# Fitting a nanobody to a RelE/ParE family toxin

A surface that mixes hydrocarbon with charge poses a chemical problem: a binder must cover the greasy parts without stranding polar groups away from water. On this target, a RelE/ParE family toxin from a Sporolactobacillus type II toxin-antitoxin system, the site combined an exposed strand with helices bearing isoleucines and lysines.

Target sequence: MIISISPMAQVDLKEIKKYIESELENSEAAINTITKITKSIHRLSEFPDSGALLSSKASIQIDCRFLIVGSYFVFYRHERDHIYVLRVLYGRRDYMKILFGDSHNNS

Starting nanobody sequence: QVQLAESGGGLVQPGGSLRLSCSASGGSFNFPFVGWYRQAPGKQRELVASIFSLVVETTNYADSVKGRFTISRDNVEKRVYLEMNNLKPEDTAVYYCNAQEGVRQYWGQGTQVTVSS

Computed backbone of the complex, before any changes:
């Protein structure tokens, strides 16, 4: 499986490291967290369907899966021979709004 | 425009070692992701080793190569390496260097590794 990391997921990873390092003042925890996340992303190349399906309303059925890595969710799609990593988000955020937004309300 | 070229493949006996090299030219060598993939005949291309170089450098390996393969990069020489030790017949494949920047992926032409007695 070919792994593609979206630009948004790359920004998400940078923001996670920055948050843990500066706001929580813990550089070692930041490195460990990013390491666990990237390890989980790498494993998708062998186990593309290991993430749970993200159920949604029928009108927005998106073949989206997620992995749980500590307090973070890794959202991805599996299409044929590709894994598309979409976002890496803190699990207590409203990730449904972040992923799907309010675009359903506007056409 | 980035160009990648692999070298170091060949025929080796089981238990042997090889060192693959990937050179990058035509752009900066500041990729957030570099990796080695392999493709055996009739199989899909699989990721065997990767380096994420965003704000920290992290390395990851497929379970099948853990402890035997080592990925590294040299930013001065603009190279990515794959050291392969204790090679097995199932490691026989074409090995591809990959780099990603934004939405773009760059690939080399591949180098053949054959492990046979």
């Amino acid at each position: 499986m070919i792994i593609s990391i979206s630009p948004m997921a790359q920004v998400d990873l940078k923001e996670i490291k920055k948050y843990i390092e500066s706001e929580l003042e813990n550089s070692e925890a930041a490195i460990n967290t990013i390491t666990k996340i990237t390890k989980s992303i790498h494993r998708l190349s062998e186990f593309p369907d290991s993430g749970a399906l993200l159920s949604s309303k029928a009108s927005i059925q998106i073949d989206c899966r997620f992995l749980i890595v500590g307090s973070y969710f890794v959202f991805y799609r599996h299409e044929r021979d590709h894994i598309y990593v979409l976002r890496v988000l803190y699990g207590r955020r409203d990730y449904m709004k972040i992923l799907f937004g309010d675009s359903h309300n506007n056409s | 425009q980035v160009q990648l070229a692999e070298s170091g493949g060949g025929l080796v006996q089981p238990g042997g070692s090889l060192r693959l090299s990937c050179s990058a030219s035509g752009g900066s060598f500041n990729f957030p992701f570099v990796g080695w993939y392999r493709q055996a005949p009739g199989k899909q291309r699989e990721l065997v080793a990767s380096i994420f170089s965003l704000v920290v450098e992290t390395t990851n390996y497929a379970d099948s190569v853990k402890g035997r393969f080592t990925i590294s990069r040299d930013n001065v020489e603009k190279r990515v390496y794959l050291e392969m030790n204790n090679l097995k017949p199932e490691d026989t494949a074409v090995y591809y260097c990959n780099a990603q920047e934004g939405v773009r992926q760059y690939w080399g032409q591949g180098t053949q590794v054959t492990v046979s007695s």

All structures and binding effects here came from computation, not measurement. Nanobody numbering is sequential along the chain rather than by an antibody scheme. Every swap was in the binder, and each candidate was built from and compared with the best design so far, called the reference.

## Candidate 1

Phe52 to Asp, Val56 to Ile and Thr58 to Tyr in CDR2 accompanied Gln100 to Phe in CDR3. Phe52 had rested on target Ile5 and Thr38, and Val56 on Lys17 and Ile34. Thr58 had hydrogen-bonded to target Thr38, and Gln100 to the strand backbone.

Together, the swaps likely disfavored complex formation strongly. No reliable pose emerged. Burying a carboxylate and removing backbone hydrogen bonds were both plausible costs.

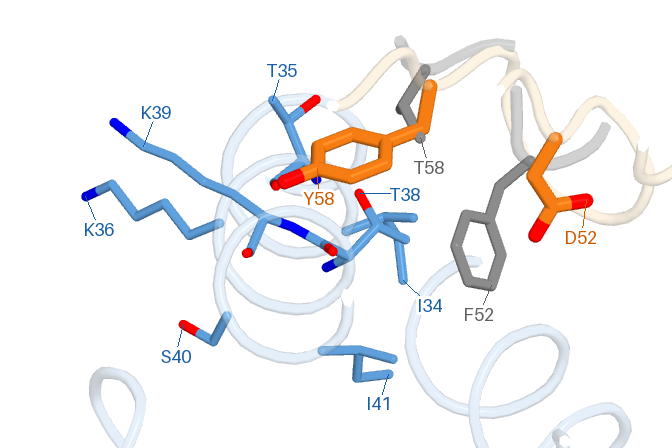
Phe52 to Asp and Thr58 to Tyr, overlaid on the reference pose near target Ile34, Thr35 and Thr38, with old side chains gray, new ones orange and target residues blue. In every panel, a dashed line is a polar contact in that particular model; some don't hold up in repeat predictions, and the text doesn't count them.

## Candidate 2

Pro32 to Phe in CDR1 came with Gly102 to Asp in CDR3. Pro32 had only grazed target Gln10, and Gly102 had brushed Ile5, Pro7 and Gln10.

In this binder, the pair boosted predicted binding, and the candidate became the reference. Phe32 lay against target Ile5 and Gln10, while the Asp102 backbone hydrogen-bonded to Gln10. Either could have helped secure a loosely held patch.

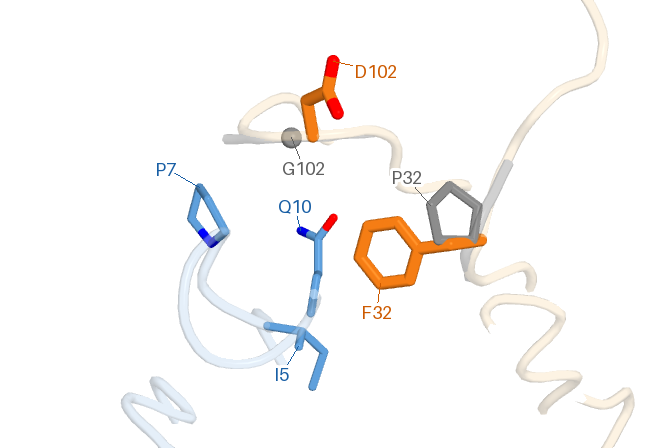
Pro32 to Phe and Gly102 to Asp beside target Ile5, Pro7 and Gln10.

## Candidate 3

CDR2 received Ser50 to Gly and Leu54 to Glu. Ser50 had hydrogen-bonded to target His42, and Leu54 had contacted Gln10 and Leu13.

With these swaps, binding was expected to be poorer. Glu54 formed a salt bridge with target Lys14, but Gly50 scarcely reached His42. An exposed ion pair apparently could not repay the lost hydrogen bond and nonpolar contact.

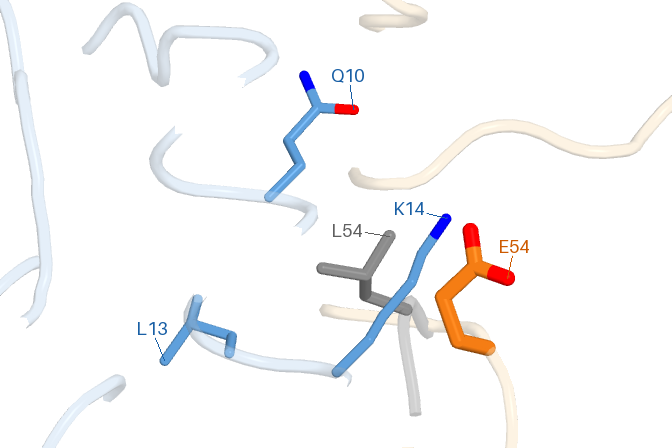
Leu54 to Glu beside target Gln10, Leu13 and Lys14.

## Candidate 4

Asn30 to Asp and Phe33 to Tyr, at CDR1 positions without steady contacts, joined Asp102 to Asn and Val103 to Gly. Asp102 had bonded to target Gln10, and Val103 had covered Pro7.

Should the binder carry these swaps, its affinity was predicted to fall sharply. The complex could not be modelled confidently. Glycine may have uncovered Pro7 and loosened CDR3, though no swap was tested alone.

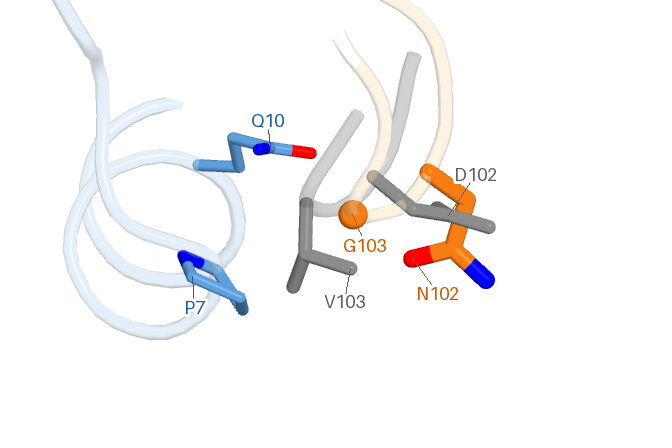
Asp102 to Asn and Val103 to Gly, overlaid on the reference pose near target Pro7 and Gln10.

## Candidate 5

The swaps were Ser50 to Gln, Phe52 to Thr, Leu54 to Val and Val56 to Phe. These CDR2 positions had respectively touched target His42, the Ile5/Thr38/Ile41 patch, Gln10 with Leu13, and Lys17 with Ile31 and Ile34.

The combination likely disfavored complex formation heavily, and its pose was uncertain. Shrinking some side chains while enlarging their neighbors probably spoiled the fit.

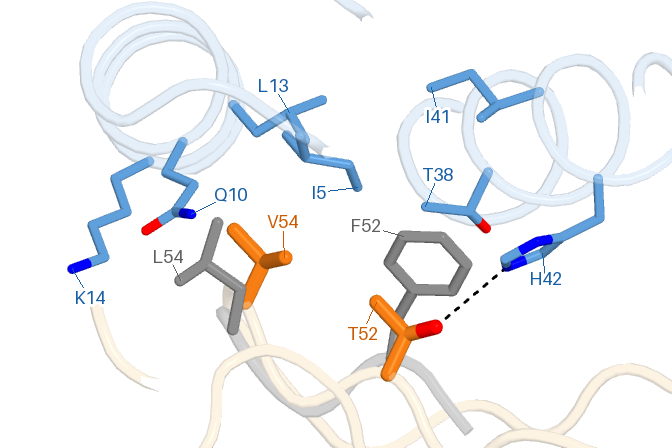
Phe52 to Thr and Leu54 to Val near target Ile5, Leu13, Thr38 and Ile41.

## Candidate 6

Ser50 to Asn, Phe52 to Leu and Leu54 to Trp altered the contacts with target His42, Ile5 and Leu13, respectively. Val103 to Trp altered the contact with Pro7.

In this binder, the set greatly reduced predicted binding. Asn50 lost the His42 hydrogen bond, Leu52 kept only Thr38, and Trp54 shifted to Lys14. Framework hydrogen bonds to target His42 and Ser45 also vanished, suggesting a wider disturbance.

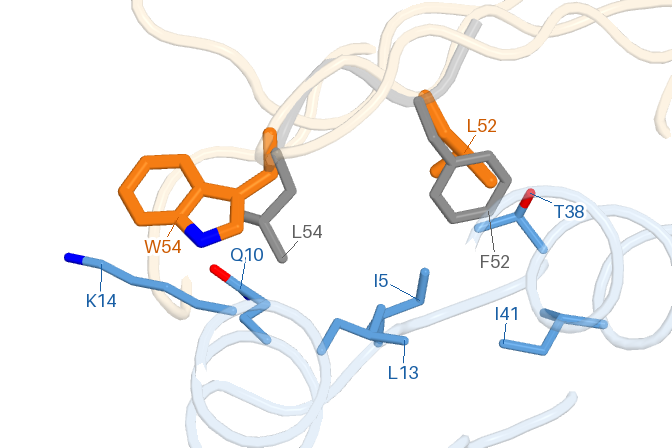
Phe52 to Leu and Leu54 to Trp near target Ile5, Lys14, Thr38 and Ile41.

## Candidate 7

Phe52 to Met was paired with Val103 to Phe. Phe52 had spanned target Ile5, Thr38 and Ile41, while Val103 had met Pro7.

Once these swaps were made, modelled binding was poorer. Met52 missed Ile41, and although Phe103 retained Pro7, neighboring Asp102 lost its bond to target Gln10. A flexible chain may have filled the patch less well than a flat ring.

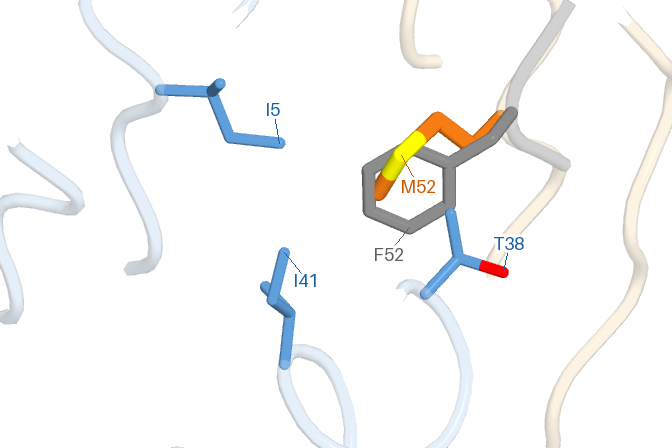
Phe52 to Met beside target Ile5, Thr38 and Ile41.

## Candidate 8

Phe32 to Tyr accompanied Val56 to Ser. Phe32 had touched target Ile5 and Gln10, and Val56 had touched Lys17, Ile31 and Ile34.

Should the binder carry both, its affinity was expected to fall. Tyr32 added a hydrogen bond to the target's Ile5 backbone, but Ser56 held no steady contact and binder Gln105 lost its bond to target Ile3. The losses apparently outweighed the gain.

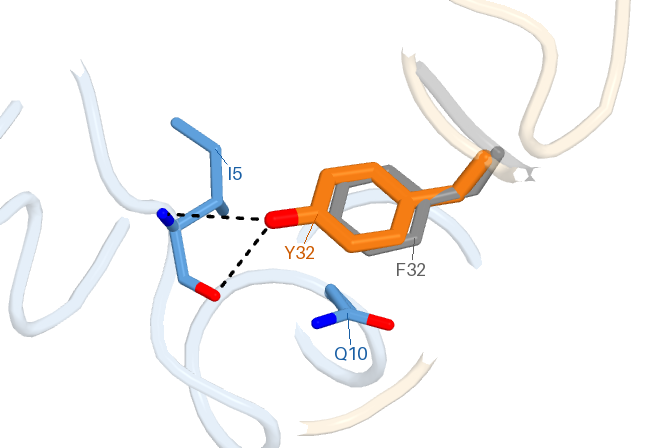
Phe32 to Tyr beside target Ile5 and Gln10.

## Candidate 9

This candidate combined Ser50 to His, Phe52 to Trp, Val56 to Ile and Gln100 to Lys. The old residues had engaged target His42, the Ile41 patch, Ile34 and the Ile3 backbone, respectively.

These swaps likely disfavored complex formation severely. Without a dependable pose, crowding in CDR2 and loss of the glutamine amide remained only possible explanations.

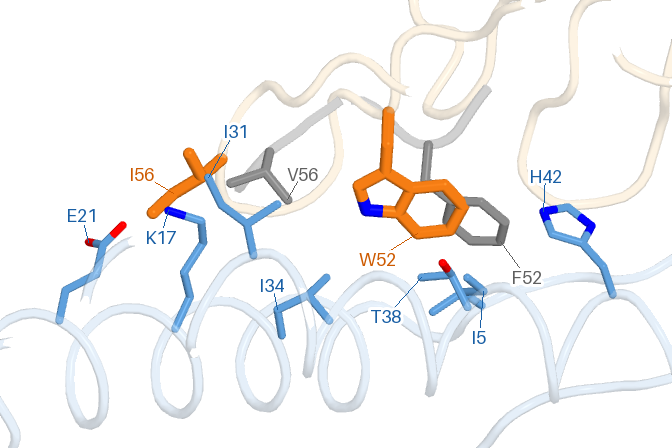
Phe52 to Trp and Val56 to Ile near target Ile5, Lys17, Ile34 and Thr38.

## Candidate 10

Phe32 to Pro restored the starting residue, alongside Asp102 to Asn. Phe32 had covered target Ile5 and Gln10, and the Asp102 backbone had bonded to Gln10.

In this binder, the pair cut predicted binding substantially. Pro32 reached Gln10 but not Ile5, and Asn102 made only glancing contacts. The patch engaged in candidate 2 seemed to have loosened again.

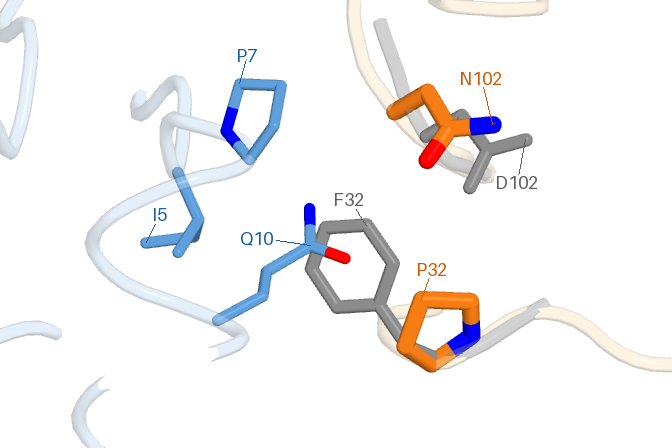
Phe32 to Pro and Asp102 to Asn beside target Ile5, Pro7 and Gln10.

## Candidate 11

Phe32 to Tyr and Asp102 to Asn, both facing target Gln10, joined Thr58 to Val and Gln105 to Glu. Thr58 had hydrogen-bonded to target Thr38, and CDR3's Gln105 to Ile3 and Ser4.

With this set, binding was expected to be poorer. Val58 and Glu105 lost those bonds, perhaps outweighing new ones to target Ile5 and Lys39. Asn102 kept the backbone bond to Gln10, so that bond did not require aspartate.

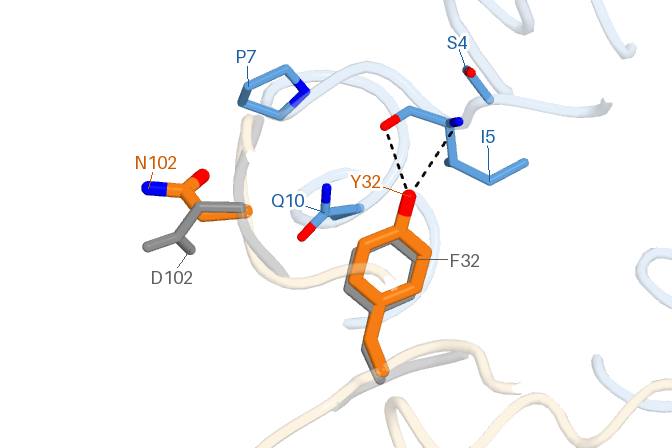
Phe32 to Tyr and Asp102 to Asn near target Ser4, Ile5, Pro7 and Gln10.

## Candidate 12

Asn30 to Asp came with Thr58 to Leu. Asn30 had no lasting contact, while Thr58 had touched target Thr35 and hydrogen-bonded to Thr38.

Should the binder carry this pair, its affinity was predicted to rise, making it the new reference. Asp30 stayed clear of the target, and Leu58 met Ile34. Binder Phe32, Phe33 and Leu54 gained target Leu13, Ile5 and Ile34, respectively. Better nonpolar packing plausibly offset the lost contacts, including the Thr38 bond.

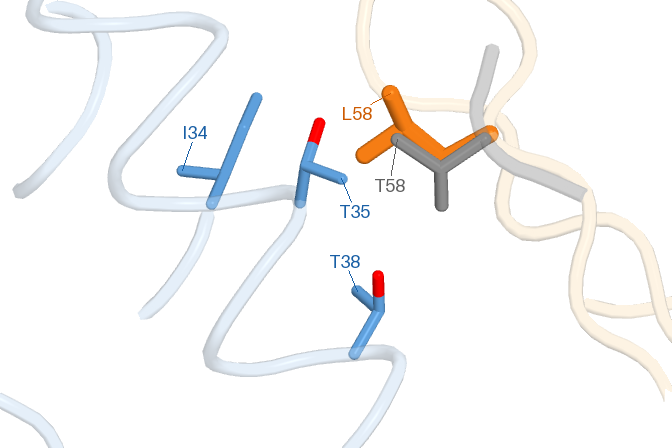
Thr58 to Leu beside target Ile34, Thr35 and Thr38.

## Candidate 13

Phe32 to Leu and Phe33 to Ile replaced rings lying against target Ile5. Ser50 to Lys and Asp102 to Met replaced the hydrogen-bond partners of target His42 and Gln10.

The set likely disfavored complex formation strongly, and no trustworthy pose resulted. Reduced aromatic cover or a crowded lysine could have contributed.

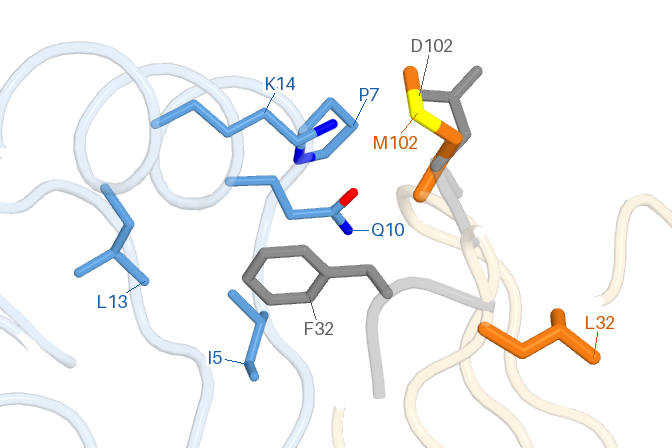
Phe32 to Leu and Asp102 to Met, overlaid on the reference pose near target Ile5, Pro7, Gln10 and Leu13.

## Candidate 14

The swaps were Phe33 to Tyr, Ser53 to Thr, Val56 to Glu and Leu58 to Tyr. Phe33 had touched target Ile5, and Leu58 had touched Ile34. Ser53 and, by now, Val56 lacked steady contacts.

In this binder, the combination boosted predicted binding, and it became the reference. Tyr58 spread across target Ile31, Ile34, Thr35 and Thr38. Glu56 touched Ile31 and formed a salt bridge with Lys17, despite nearby Glu21. Tyr33 kept Ile5, and Thr53 stayed uninvolved. Broader helix coverage and charge pairing probably helped. Tyr33 and Tyr58 had also appeared in candidates 4 and 1, showing how much accompanying swaps mattered.

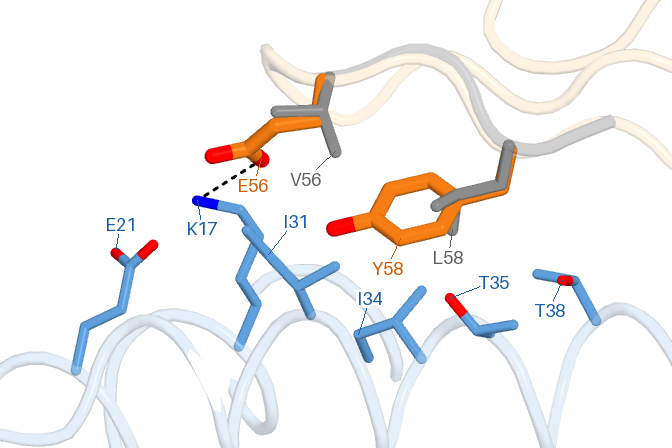
Val56 to Glu and Leu58 to Tyr near target Lys17, Glu21, Ile31, Ile34 and Thr38.

## Candidate 15

Glu56 to Arg and Tyr58 to Arg replaced the partners of target Lys17 and the Ile31 to Thr38 helix face. Gln100 to Lys and Asp102 to Met replaced those of the strand backbone and Gln10.

With these swaps, binding was expected to be far poorer. No convincing pose was found, but added positive charge plausibly clashed with the lysine-rich site.

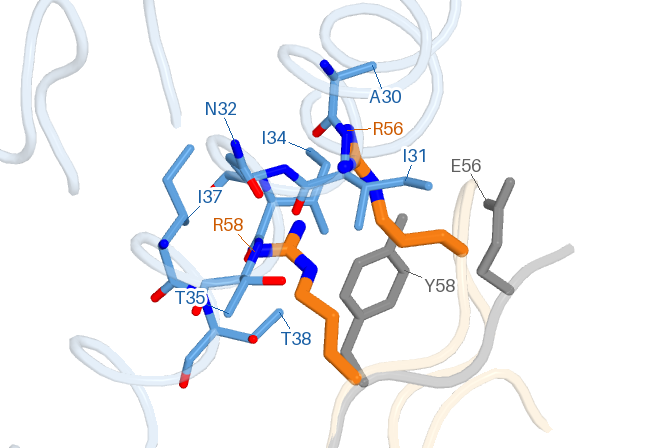
Glu56 to Arg and Tyr58 to Arg, overlaid on the reference pose near target Ile31, Ile34, Thr35 and Thr38.

## Candidate 16

Tyr33 to Ile accompanied Leu54 to Gly. Tyr33 had contacted target Ile5, while Leu54 had nestled among Leu13, Lys14, Lys17 and Ile34.

Should the binder carry both, its affinity was predicted to fall steeply. The pose was unresolved, though both swaps removed bulk and may have left gaps.

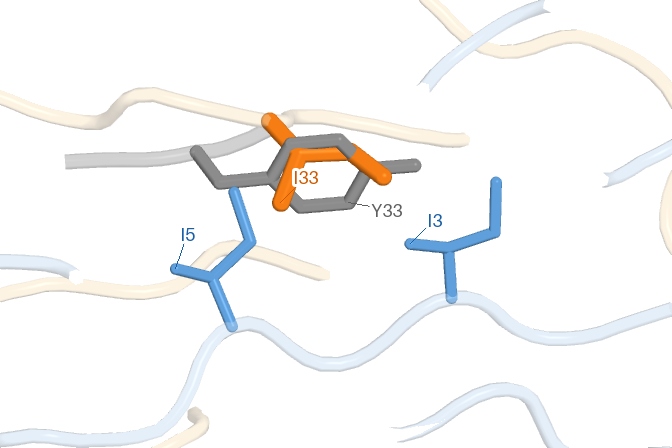
Tyr33 to Ile near target Ile3 and Ile5.

## Candidate 17

Ser50 to Arg was paired with Tyr58 to Phe. Ser50 had hydrogen-bonded to target His42, and Tyr58 had covered the helix from Ile31 to Thr38.

The pair likely disfavored complex formation greatly, leaving no credible pose. Arginine's bulk seemed the likelier cause, since phenylalanine preserved the ring, but the missing hydroxyl could not be ruled out.

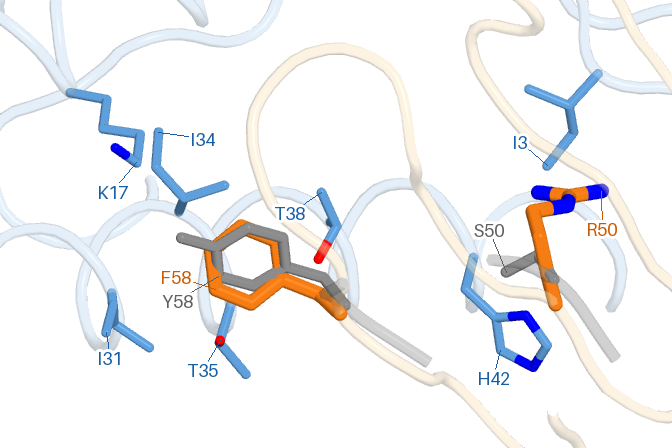
Ser50 to Arg and Tyr58 to Phe near target Ile34, Thr38 and His42.

## The resulting design

Candidate 14 was best overall, with a confidently modelled interface and far better predicted binding than the start. It carried Asp30, Phe32, Tyr33, Thr53, Glu56, Tyr58 and Asp102.

Final sequence: QVQLAESGGGLVQPGGSLRLSCSASGGSFDFFYVGWYRQAPGKQRELVASIFTLVEEYTNYADSVKGRFTISRDNVEKRVYLEMNNLKPEDTAVYYCNAQEDVRQYWGQGTQVTVSS

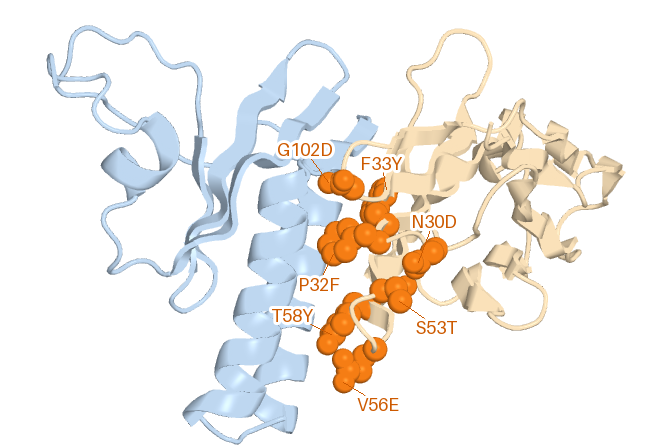
The final complex, with the target pale blue, the binder pale orange and side chains differing from the start as orange spheres.

## What this target wanted from a binder

The predictions favored aromatic rings at binder positions 32, 33 and 52 around target Ile5, with Leu54 against Leu13 and Tyr58 along the Ile34 helix. Around this core, they favored Glu56 opposite target Lys17, a small Ser50 beside His42, Gln100 on the strand backbone, and Asp102 and Val103 by Gln10 and Pro7. The unchanged framework also carried contacts, with Tyr37, Arg45 and Trp107 at the target's N-terminus and Leu47, Asn60, Ala62 and Asp63 along the helix bearing His42.

The predictions argued against replacing Ser50, Phe52, Leu54 or Gln100, trading the CDR1 rings for smaller side chains, or adding positive charge. Because swaps always came in groups, these preferences remained inferences from combinations.